The target was a pectinesterase inhibitor domain-containing protein from Brachypodium distachyon: MAAMISIGIIFFFFLRPTAASARGGSVPPVIVSTCAAVSKASLSTRYDDCIHMLSSSPSTASAADARGLAIAAANLTAVRVASTLAVLDNLMVALQYCVADYEEMQGSAAGAVDDLLHGADARNLDLLSKLRTSSFQPAFCDLAFMESNTDKDPMEAENLENEKLSWLAYSIAEVLRT

The starting binder was an antibody Fv: VH: QVQLQESGPGLVAPSQSLSITCTVSGFSLTDNDVNWVRQPPGKGLEWLGMINKSGRSAYNSALKSRLSISKDNSKSQVFLKMNSLHTDDTARYYCARDDDLRWDYWGQGTTLTVSS VL: DIVLTQSPASLSASVGETVTITCRASGNVGKVFAWYQQKQGKSPQLLVYYTDDLADGVPSRFSGSGSGTQYSLKINSLQPDDFGSYYCQHALGLPFTFGGGTKLEIK

Co-folded model of the target and the binder:
């Protein structure tokens, strides 16, 4: 579940029971008036965007006055920044695993090249084992991103190409006879 | 002389976690991959996962959310952990060495019974 | 995931007969294919690896063959010690899988 609310920040909301109960299907008057003022005072925020952003969160949708809206919006920003920093850290950890995976691939591929230069062919199971090991590493890199719970795997295309090439090398070695 | 030996708790309650240790001798865990296999009573062999020489693990697709495989090279031990146990996890659990595309040595296996 | 369809599931044969067990893979396994024998209450024992290489100490009456998606284990001149269960296995790409097994019984 989203940890941004669970970071333990106790917001000292300016709680107004009537404002909290007015969260129904209509936009609260404090949001309407605040967004009207904001759109007139700045070119950076359109009225419709202001309405949408302030209505999309319970903490902003329940604020009693403009100061309460400002406090809620600033707090929501702090929560989103913390969440973004966590995403960045998860990506960095996944990349570190991928570097280690590709170092293993480099060693296995180099060993296979050496075996082939010394006349190895499909009867050398050590050669085939090195090429299979090499071929696993891009998938391990992909797995690191899946385990990090990130939306996207930035290595997906690179990993696919490397995996295909390594399996091609394996397939050629498998039919090689000297 | 290559040997692998599994040791585990024997009996565990449902919803609990399993930890089985594979202790190896006669080879280094930095030289060979190790695979885990289980066999429910009267049924066939099911691959659970593997850990490679470098410590990276891969898992059976159906079980991967519940499995964790790790190792301690200095102790010559490979660890299988499984969470949220079901009675269907009752089986004999084996570890096996992969040496250049052949799984030449297997442990004797250890039986896990998951029962109330 | 590669599914291995092993057949037959059960086989009765007499000492001295020749039998063949087959395994069909749902995709190409690049000859990284093995056969195991398992006696009642014992661990699996490797018989054949890489399609047709015999493991150390396995009698020459055992032989493996195959390519692509079709693989076979042949046992010539069955001996009393050959009765038990047999499993095929692939180990080219992850995840690895086993066949469902063949129980070889004395007739």
């Amino acid at each position: 579940m989203a940890a941004m609310i669970s970071i333990g920040i106790i917001f000292f909301f300016f709680l107004r029971p009537t404002a909290a109960s007015a969260r129904g299907g209509s936009v609260p008057p404090v949001i309407v008036s605040t967004c009207a003022a904001v759109s007139k005072a700045s070119l950076s925020t359109r009225y419709d965007d202001c309405i949408h952003m302030l209505s999309s969160s319970p903490s902003t949708a329940s604020a009693a006055d403009a100061r309460g809206l400002a406090i809620a919006a600033a707090n929501l920003t702090a929560v989103r920044v913390a969440s973004t920093l966590a995403v960045l850290d998860n990506l960095m950890v996944a990349l570190q695993y991928c570097v280690a995976d590709y170092e293993e691939m480099q060693g296995s591929a180099a060993g296979a090249v050496d075996d082939l230069l010394h006349g190895a062919d499909a009867r050398n199971l050590d050669l085939l084992s090195k090429l299979r090991t090499s071929s696993f590493q891009p998938a391990f890199c992909d797995l690191a991103f899946m385990e990090s719970n990130t939306d996207k795997d930035p290595m997906e295309a690179e990993n696919l190409e490397n995996e295909k090439l390594s399996w091609l090398a394996y397939s050629i070695a498998e039919v090689l006879r000297t | 002389q290559v040997q692998l030996q599994e040791s585990g708790p024997g009996l565990v309650a449902p919803s609990q976690s399993l930890s089985i240790t594979c202790t190896v001798s006669g080879f280094s865990l930095t030289d060979n991959d190790v695979n885990w296999v289980r066999q429910p009573p009267g049924k066939g062999l099911e691959w659970l996962g593997m850990i490679n020489k470098s410590g990276r693990s891969a898992y059976n697709s159906a079980l991967k959310s519940r499995l964790s495989i790790s190792k301690d090279n200095s102790k010559s031990q490979v660890f299988l952990k499984m969470n949220s146990l079901h009675t269907d996890d009752t089986a004999r659990y084996y570890c096996a060495r992969d040496d250049d595309l052949r799984w030449d040595y297997w442990g004797q296996g250890t039986t896990l019974t998951v029962s109330s | 995931d590669i599914v291995l369809t092993q057949s037959p599931a059960s086989l009765s044969a007499s000492v001295g007969e020749t039998v063949t067990i087959t395994c069909r893979a749902s995709g190409n396994v690049g000859k990284v294919f093995a056969w195991y024998q398992q006696k009642q209450g014992k661990s699996p024992q490797l018989l054949v690896y890489y399609t047709d290489d015999l493991a150390d100490g396995v009698p020459s009456r055992f032989s493996g063959s195959g390519s692509g998606t079709q693989y076979s284990l042949k046992i010539n001149s069955l001996q009393p010690d050959d009765f038990g269960s047999y499993y095929c296995q692939h180990a080219l790409g992850l995840p690895f899988t086993f066949g469902g097994g063949t129980k070889l019984e004395i007739k």

Numbering runs sequentially along each chain. Binder residues are marked HC (heavy chain) or LC (light chain), and unmarked residues belong to the target. All structures and changes in binding were computational predictions, not observations.

The site was mostly helical. CDR-H2 faced Y97, D101, E104 and F140, while CDR-H3 lay along D126, S129 and R132. The light chain covered L125, L128, F136, W167 and Y170. Each mutant was made from the best design so far, called the template, and compared with it.

## Mutant 1: LC F96Y

With LC F96Y, predicted binding deteriorated sharply. LC F96 in CDR-L3 had rested against F136, and the mutant could not be placed reliably on the target. Tyrosine adds only a hydroxyl, which may have been crowded or left without a hydrogen-bond partner in this nonpolar contact.

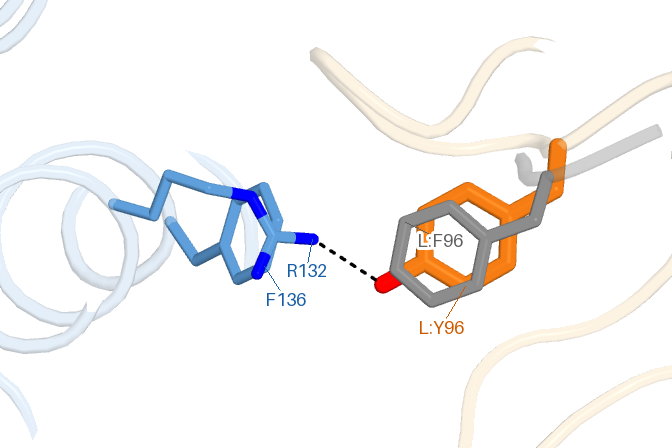
LC F96Y is shown near target R132 and F136, with the old side chain gray, the new one orange and target residues blue. Only one of the repeated predictions is pictured each time, with dashes for its possible hydrogen bonds; the description keeps to bonds found in a majority of the models.

## Mutant 2: HC K53R

Modelling placed HC K53R about level with the template. The CDR-H2 lysine had no steady contact, and arginine only grazed E104 and T133. The replacement kept the charge, apparently added little, and was not retained.

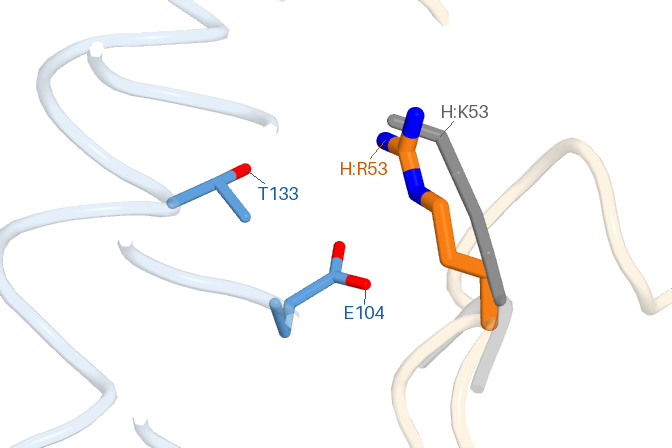
HC K53R is shown with target E104 and T133.

## Mutant 3: HC S57A

HC S57A was predicted to do essentially nothing to binding. Serine and alanine both skimmed F140 and L143 from CDR-H2, suggesting that the hydroxyl was dispensable. The template stayed unchanged.

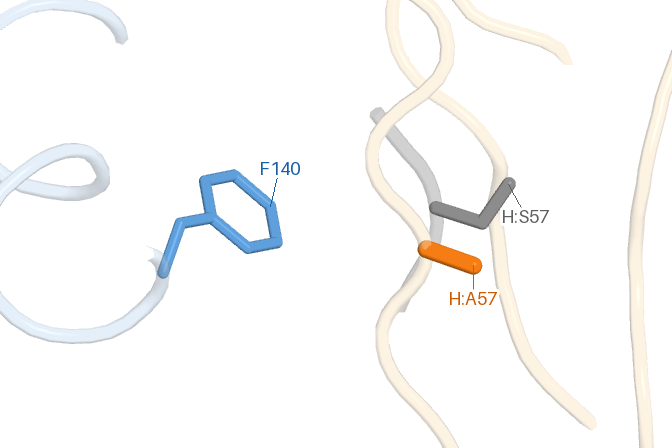
HC S57A is shown beside target F140.

## Mutant 4: HC S54Y

On introducing HC S54Y, computed binding fell steeply. The CDR-H2 serine had hydrogen-bonded to E104, whereas the mutant had no well-defined binding mode. A long, rigid aromatic side chain may not have fitted so close to the target helix.

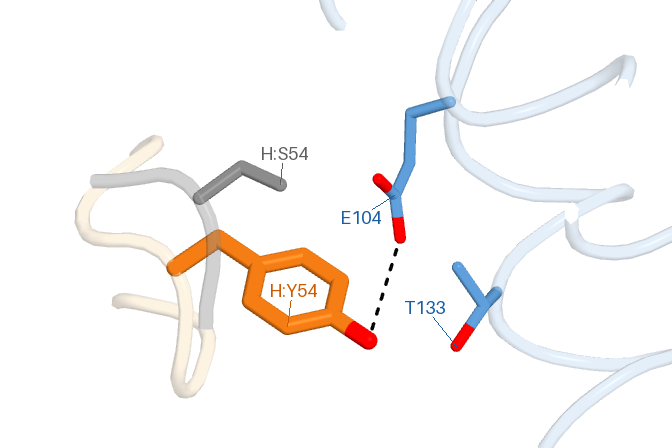
HC S54Y is shown with target E104 and T133.

## Mutant 5: LC Y50E

LC Y50E came out far below the template in the prediction. The CDR-L2 tyrosine had lain against L125 and L128, and the mutant's position was uncertain. Glutamate probably suited these leucines poorly, since it removed a broad ring and brought a charge that is costly to strip of water.

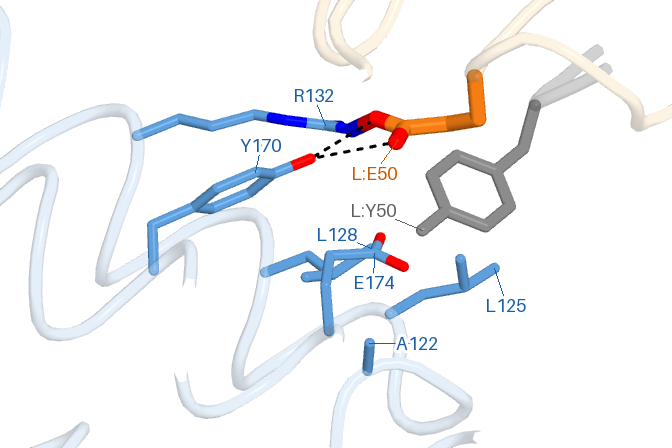
LC Y50E is shown among target residues including L125, L128 and E174.

## Mutant 6: HC S54Q, LC G30L, LC D53K and LC L94D

Together, HC S54Q, LC G30L, LC D53K and LC L94D were predicted to reduce binding greatly. No dependable complex emerged. In the template, HC S54 had bonded to E104, LC G30 and LC D53 had only brushed E174 and L125 respectively, and LC L94 had leaned on F136. Putting aspartate against that phenylalanine was a plausible liability, but the blame could not be assigned to any one replacement.

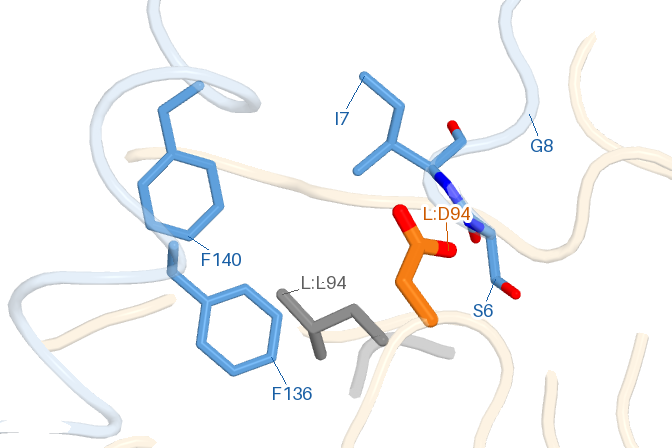
LC L94D is shown with target residues including F136 and F140.

## Mutant 7: HC S54I

With HC S54I, predicted binding improved. The hydrogen bond to E104 gave way to close contact with A100 and E104. Isoleucine can cover an alanine methyl and the hydrocarbon stem of a glutamate, which apparently outweighed the lost bond. Set beside the tyrosine result, this suggested room for a compact aliphatic group but not for a large ring. This mutant became the template.

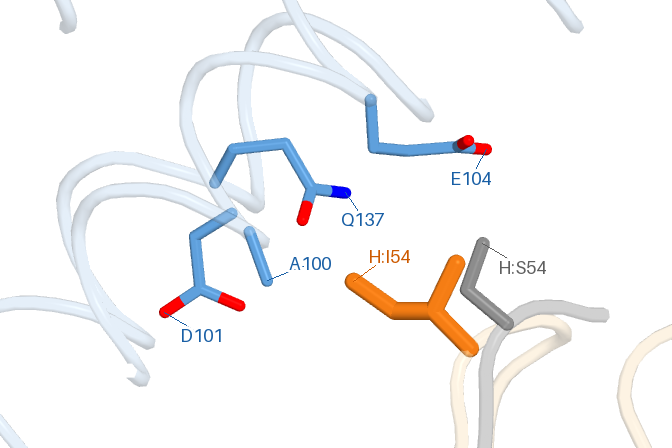
HC S54I is shown with target A100, D101, E104 and Q137.

## Mutant 8: LC A91L

The model put LC A91L far below the template. LC A91 in CDR-L3 had hydrogen-bonded to R132 through its backbone, and the mutant found no convincing placement. Leucine retains the same backbone groups, so the old contact did not explain the loss, though the added bulk may have disturbed this version of the loop.

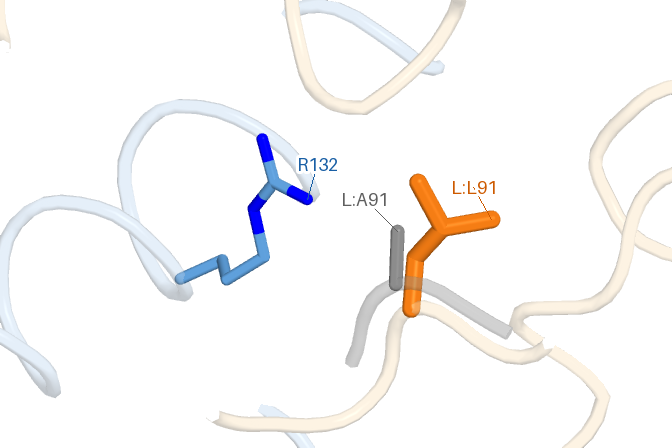
LC A91L is shown near target R132, with the mutant laid onto the earlier design's pose.

## Mutant 9: LC G93Y

LC G93Y was predicted to enhance binding. The CDR-L3 glycine had made only glancing contact with F136, whereas tyrosine settled against W167. Elsewhere, LC K31 gained contact with E174, and LC L92 with R132. The ring probably helped by covering part of the tryptophan's broad surface, which glycine could not reach. This mutant became the template, carrying HC S54I with it.

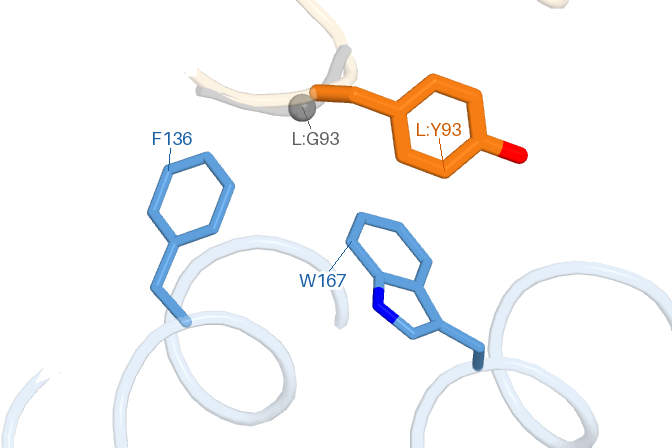
LC G93Y is shown with target F136 and W167.

## Mutant 10: HC R56Q

With HC R56Q, computed binding weakened. The CDR-H2 arginine had lain against Y97, D101 and F140, forming a salt bridge with D101 and a hydrogen bond to the F140 backbone. Glutamine still touched F140 and hydrogen-bonded to D101 and Q137, but lost the charge pair, the backbone bond and the reach to Y97. HC I54 also parted from A100, and HC A58 from F140. Arginine's length and charge thus seemed to help seat the whole loop.

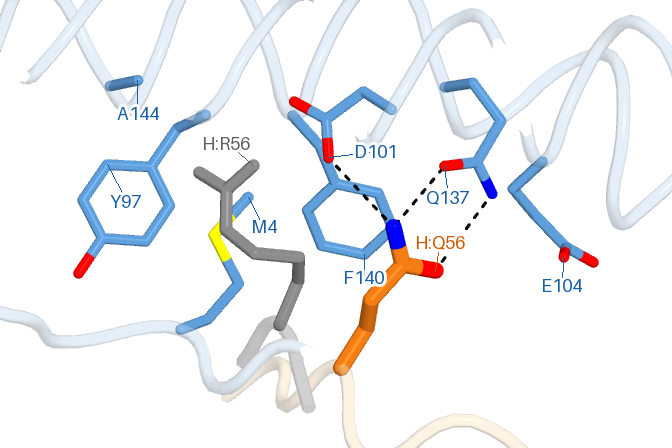
HC R56Q is shown among target residues including Y97, D101, Q137 and F140.

## Mutant 11: HC N52H, HC D100N, LC K31R and LC L92Y

The combination of HC N52H, HC D100N, LC K31R and LC L92Y was modelled as binding less well than the template. HC H52 pressed against E104 and F140, where asparagine had merely skirted Q137 and F140. HC N100 shed the like charge beside D126 but touched the target only lightly. LC R31 lost a backbone hydrogen bond to E174 and remained near the positive R177, while LC Y92 kept W167 and Y170 but lost R132.

New hydrogen bonds joined the LC G30 backbone to Y170 and LC Y50 to E174, but HC I54 left A100 and HC A58 left F140. The gains apparently did not cover the losses, and no single cause was isolated.

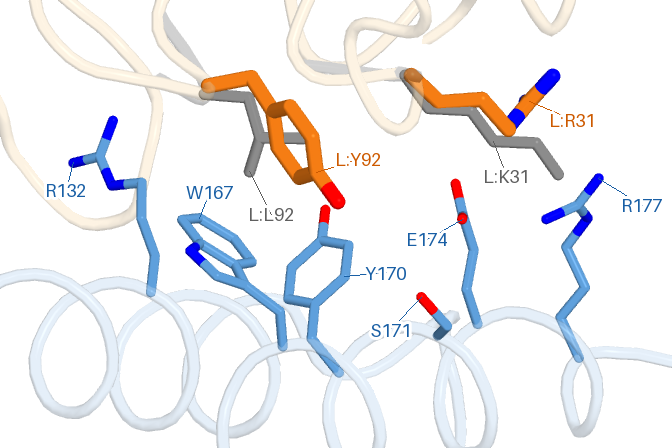
LC L92Y and LC K31R are shown with target residues including W167, Y170, E174 and R177.

## Mutant 12: HC D100N

Alone, HC D100N made no appreciable difference to predicted binding. The CDR-H3 aspartate had sat against the similarly charged D126, and asparagine kept that contact while adding L125. Removing the charge brought no clear benefit, perhaps because water already screened the repulsion. The template was kept.

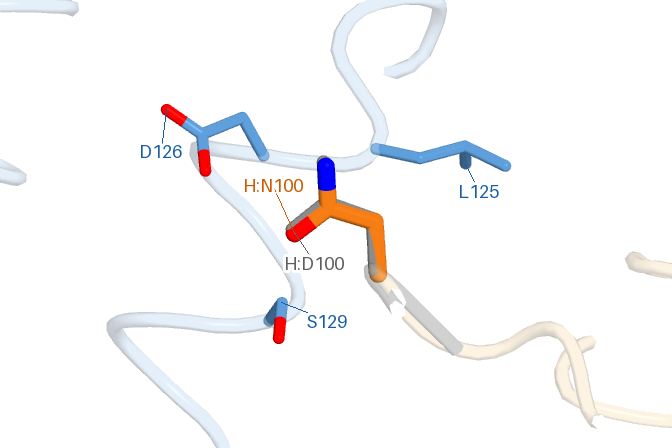
HC D100N is shown with target L125, D126 and S129.

## Mutant 13: HC S57A

When HC S57A was tried on the newer template, predicted binding again held steady. Serine had lightly touched F140 and L143, and alanine brushed only F140. The position still appeared peripheral, and the replacement was not kept.

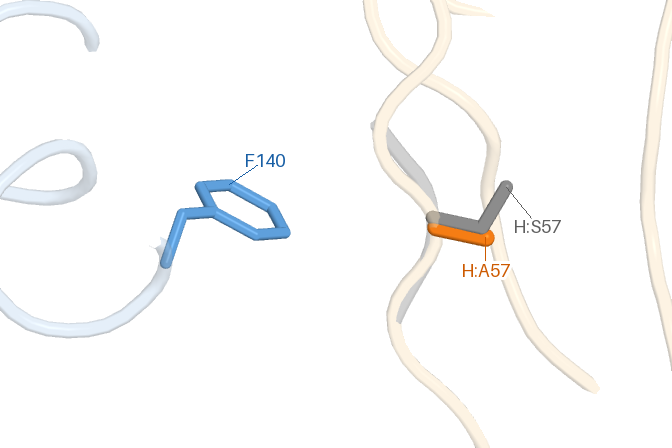
HC S57A is shown next to target F140.

## Mutant 14: HC R56A, HC L101V, LC Y50F and LC F96G

The calculation placed HC R56A, HC L101V, LC Y50F and LC F96G, made together, far below the template. The mutant's orientation was unresolved. Every replacement trimmed a contacting side chain: HC R56 had paired with D101, HC L101 had covered L128, S129 and R132, LC Y50 had met L125 and L128, and LC F96 had met F136. Losing the arginine and the LC F96 ring seemed the likeliest costs, but the effects could not be separated.

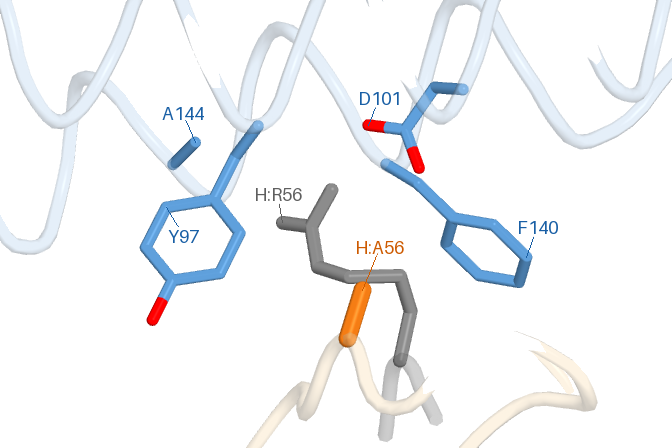
HC R56A is shown with target Y97, D101, F140 and A144.

## Mutant 15: HC S57A, HC D98E, HC D100N and LC A91L

Combined, HC S57A, HC D98E, HC D100N and LC A91L were predicted to strengthen binding. HC A57 remained marginal, and HC N100 lay against L125 and D126. In CDR-H3, HC E98 preserved the salt bridge to R132 with a longer side chain, and LC L91 kept the backbone hydrogen bond to the same arginine. LC K31 lost its contacts with E174.

These contacts did not clearly explain the gain. HC S57A and HC D100N had each been neutral, HC D98E was never tested alone, and LC A91L had been strongly unfavorable in a template lacking LC G93Y. The leucine's effect therefore seemed to depend on its surroundings. All four replacements were carried forward.

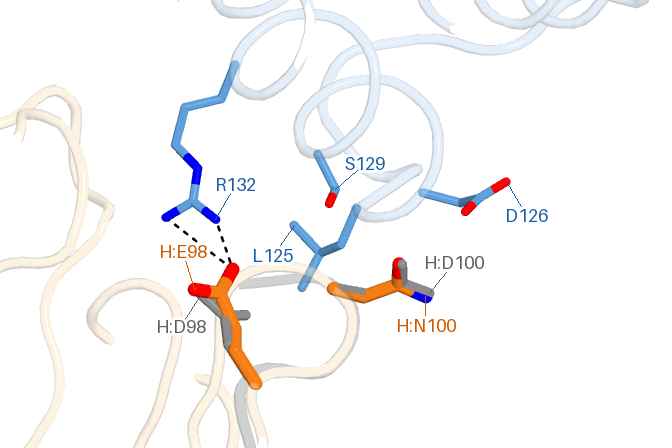
HC D100N and HC D98E are shown with target L125, D126, S129 and R132.

## The resulting design

Mutant 15 was the best overall, with far better predicted binding than the starting antibody and an interface modelled with moderate confidence. It carried HC S54I, S57A, D98E and D100N, together with LC A91L and G93Y: VH: QVQLQESGPGLVAPSQSLSITCTVSGFSLTDNDVNWVRQPPGKGLEWLGMINKIGRAAYNSALKSRLSISKDNSKSQVFLKMNSLHTDDTARYYCAREDNLRWDYWGQGTTLTVSS VL: DIVLTQSPASLSASVGETVTITCRASGNVGKVFAWYQQKQGKSPQLLVYYTDDLADGVPSRFSGSGSGTQYSLKINSLQPDDFGSYYCQHLLYLPFTFGGGTKLEIK

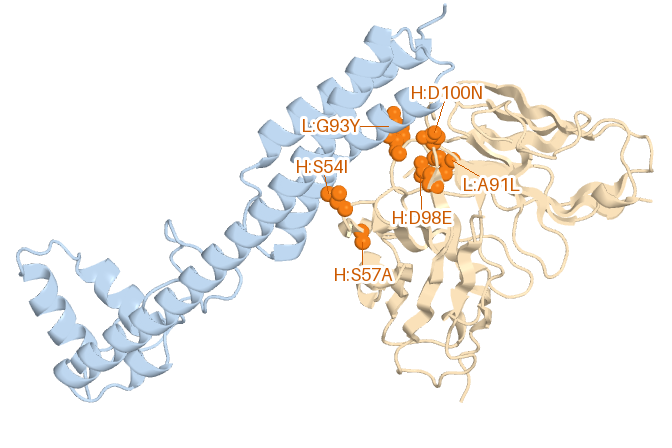
The whole final complex is shown with the target pale blue, the binder pale orange and side chains that differ from the start as orange spheres.

## What the predictions favored

The predictions favored nonpolar cover for the target's hydrophobic patches. Single replacements supported isoleucine at HC 54 against A100 and E104, tyrosine at LC 93 against W167, phenylalanine at LC 96 against F136, and tyrosine at LC 50 over L125 and L128. Leucines at HC 101, LC 92 and LC 94 completed this surface, though none was varied alone.

Among charged contacts, arginine at HC 56, paired with D101, had the clearest support. The best design also held R132 with an acid at HC 98 and the backbone of LC 91, and its HC K53 formed a salt bridge with E104. HC 57 and HC 100 tolerated conservative changes.

The predictions argued against tyrosine at HC 54 or LC 96, glutamate at LC 50, and replacing HC R56 with a shorter, neutral side chain. Leucine at LC 91 was favored only as part of the final combination.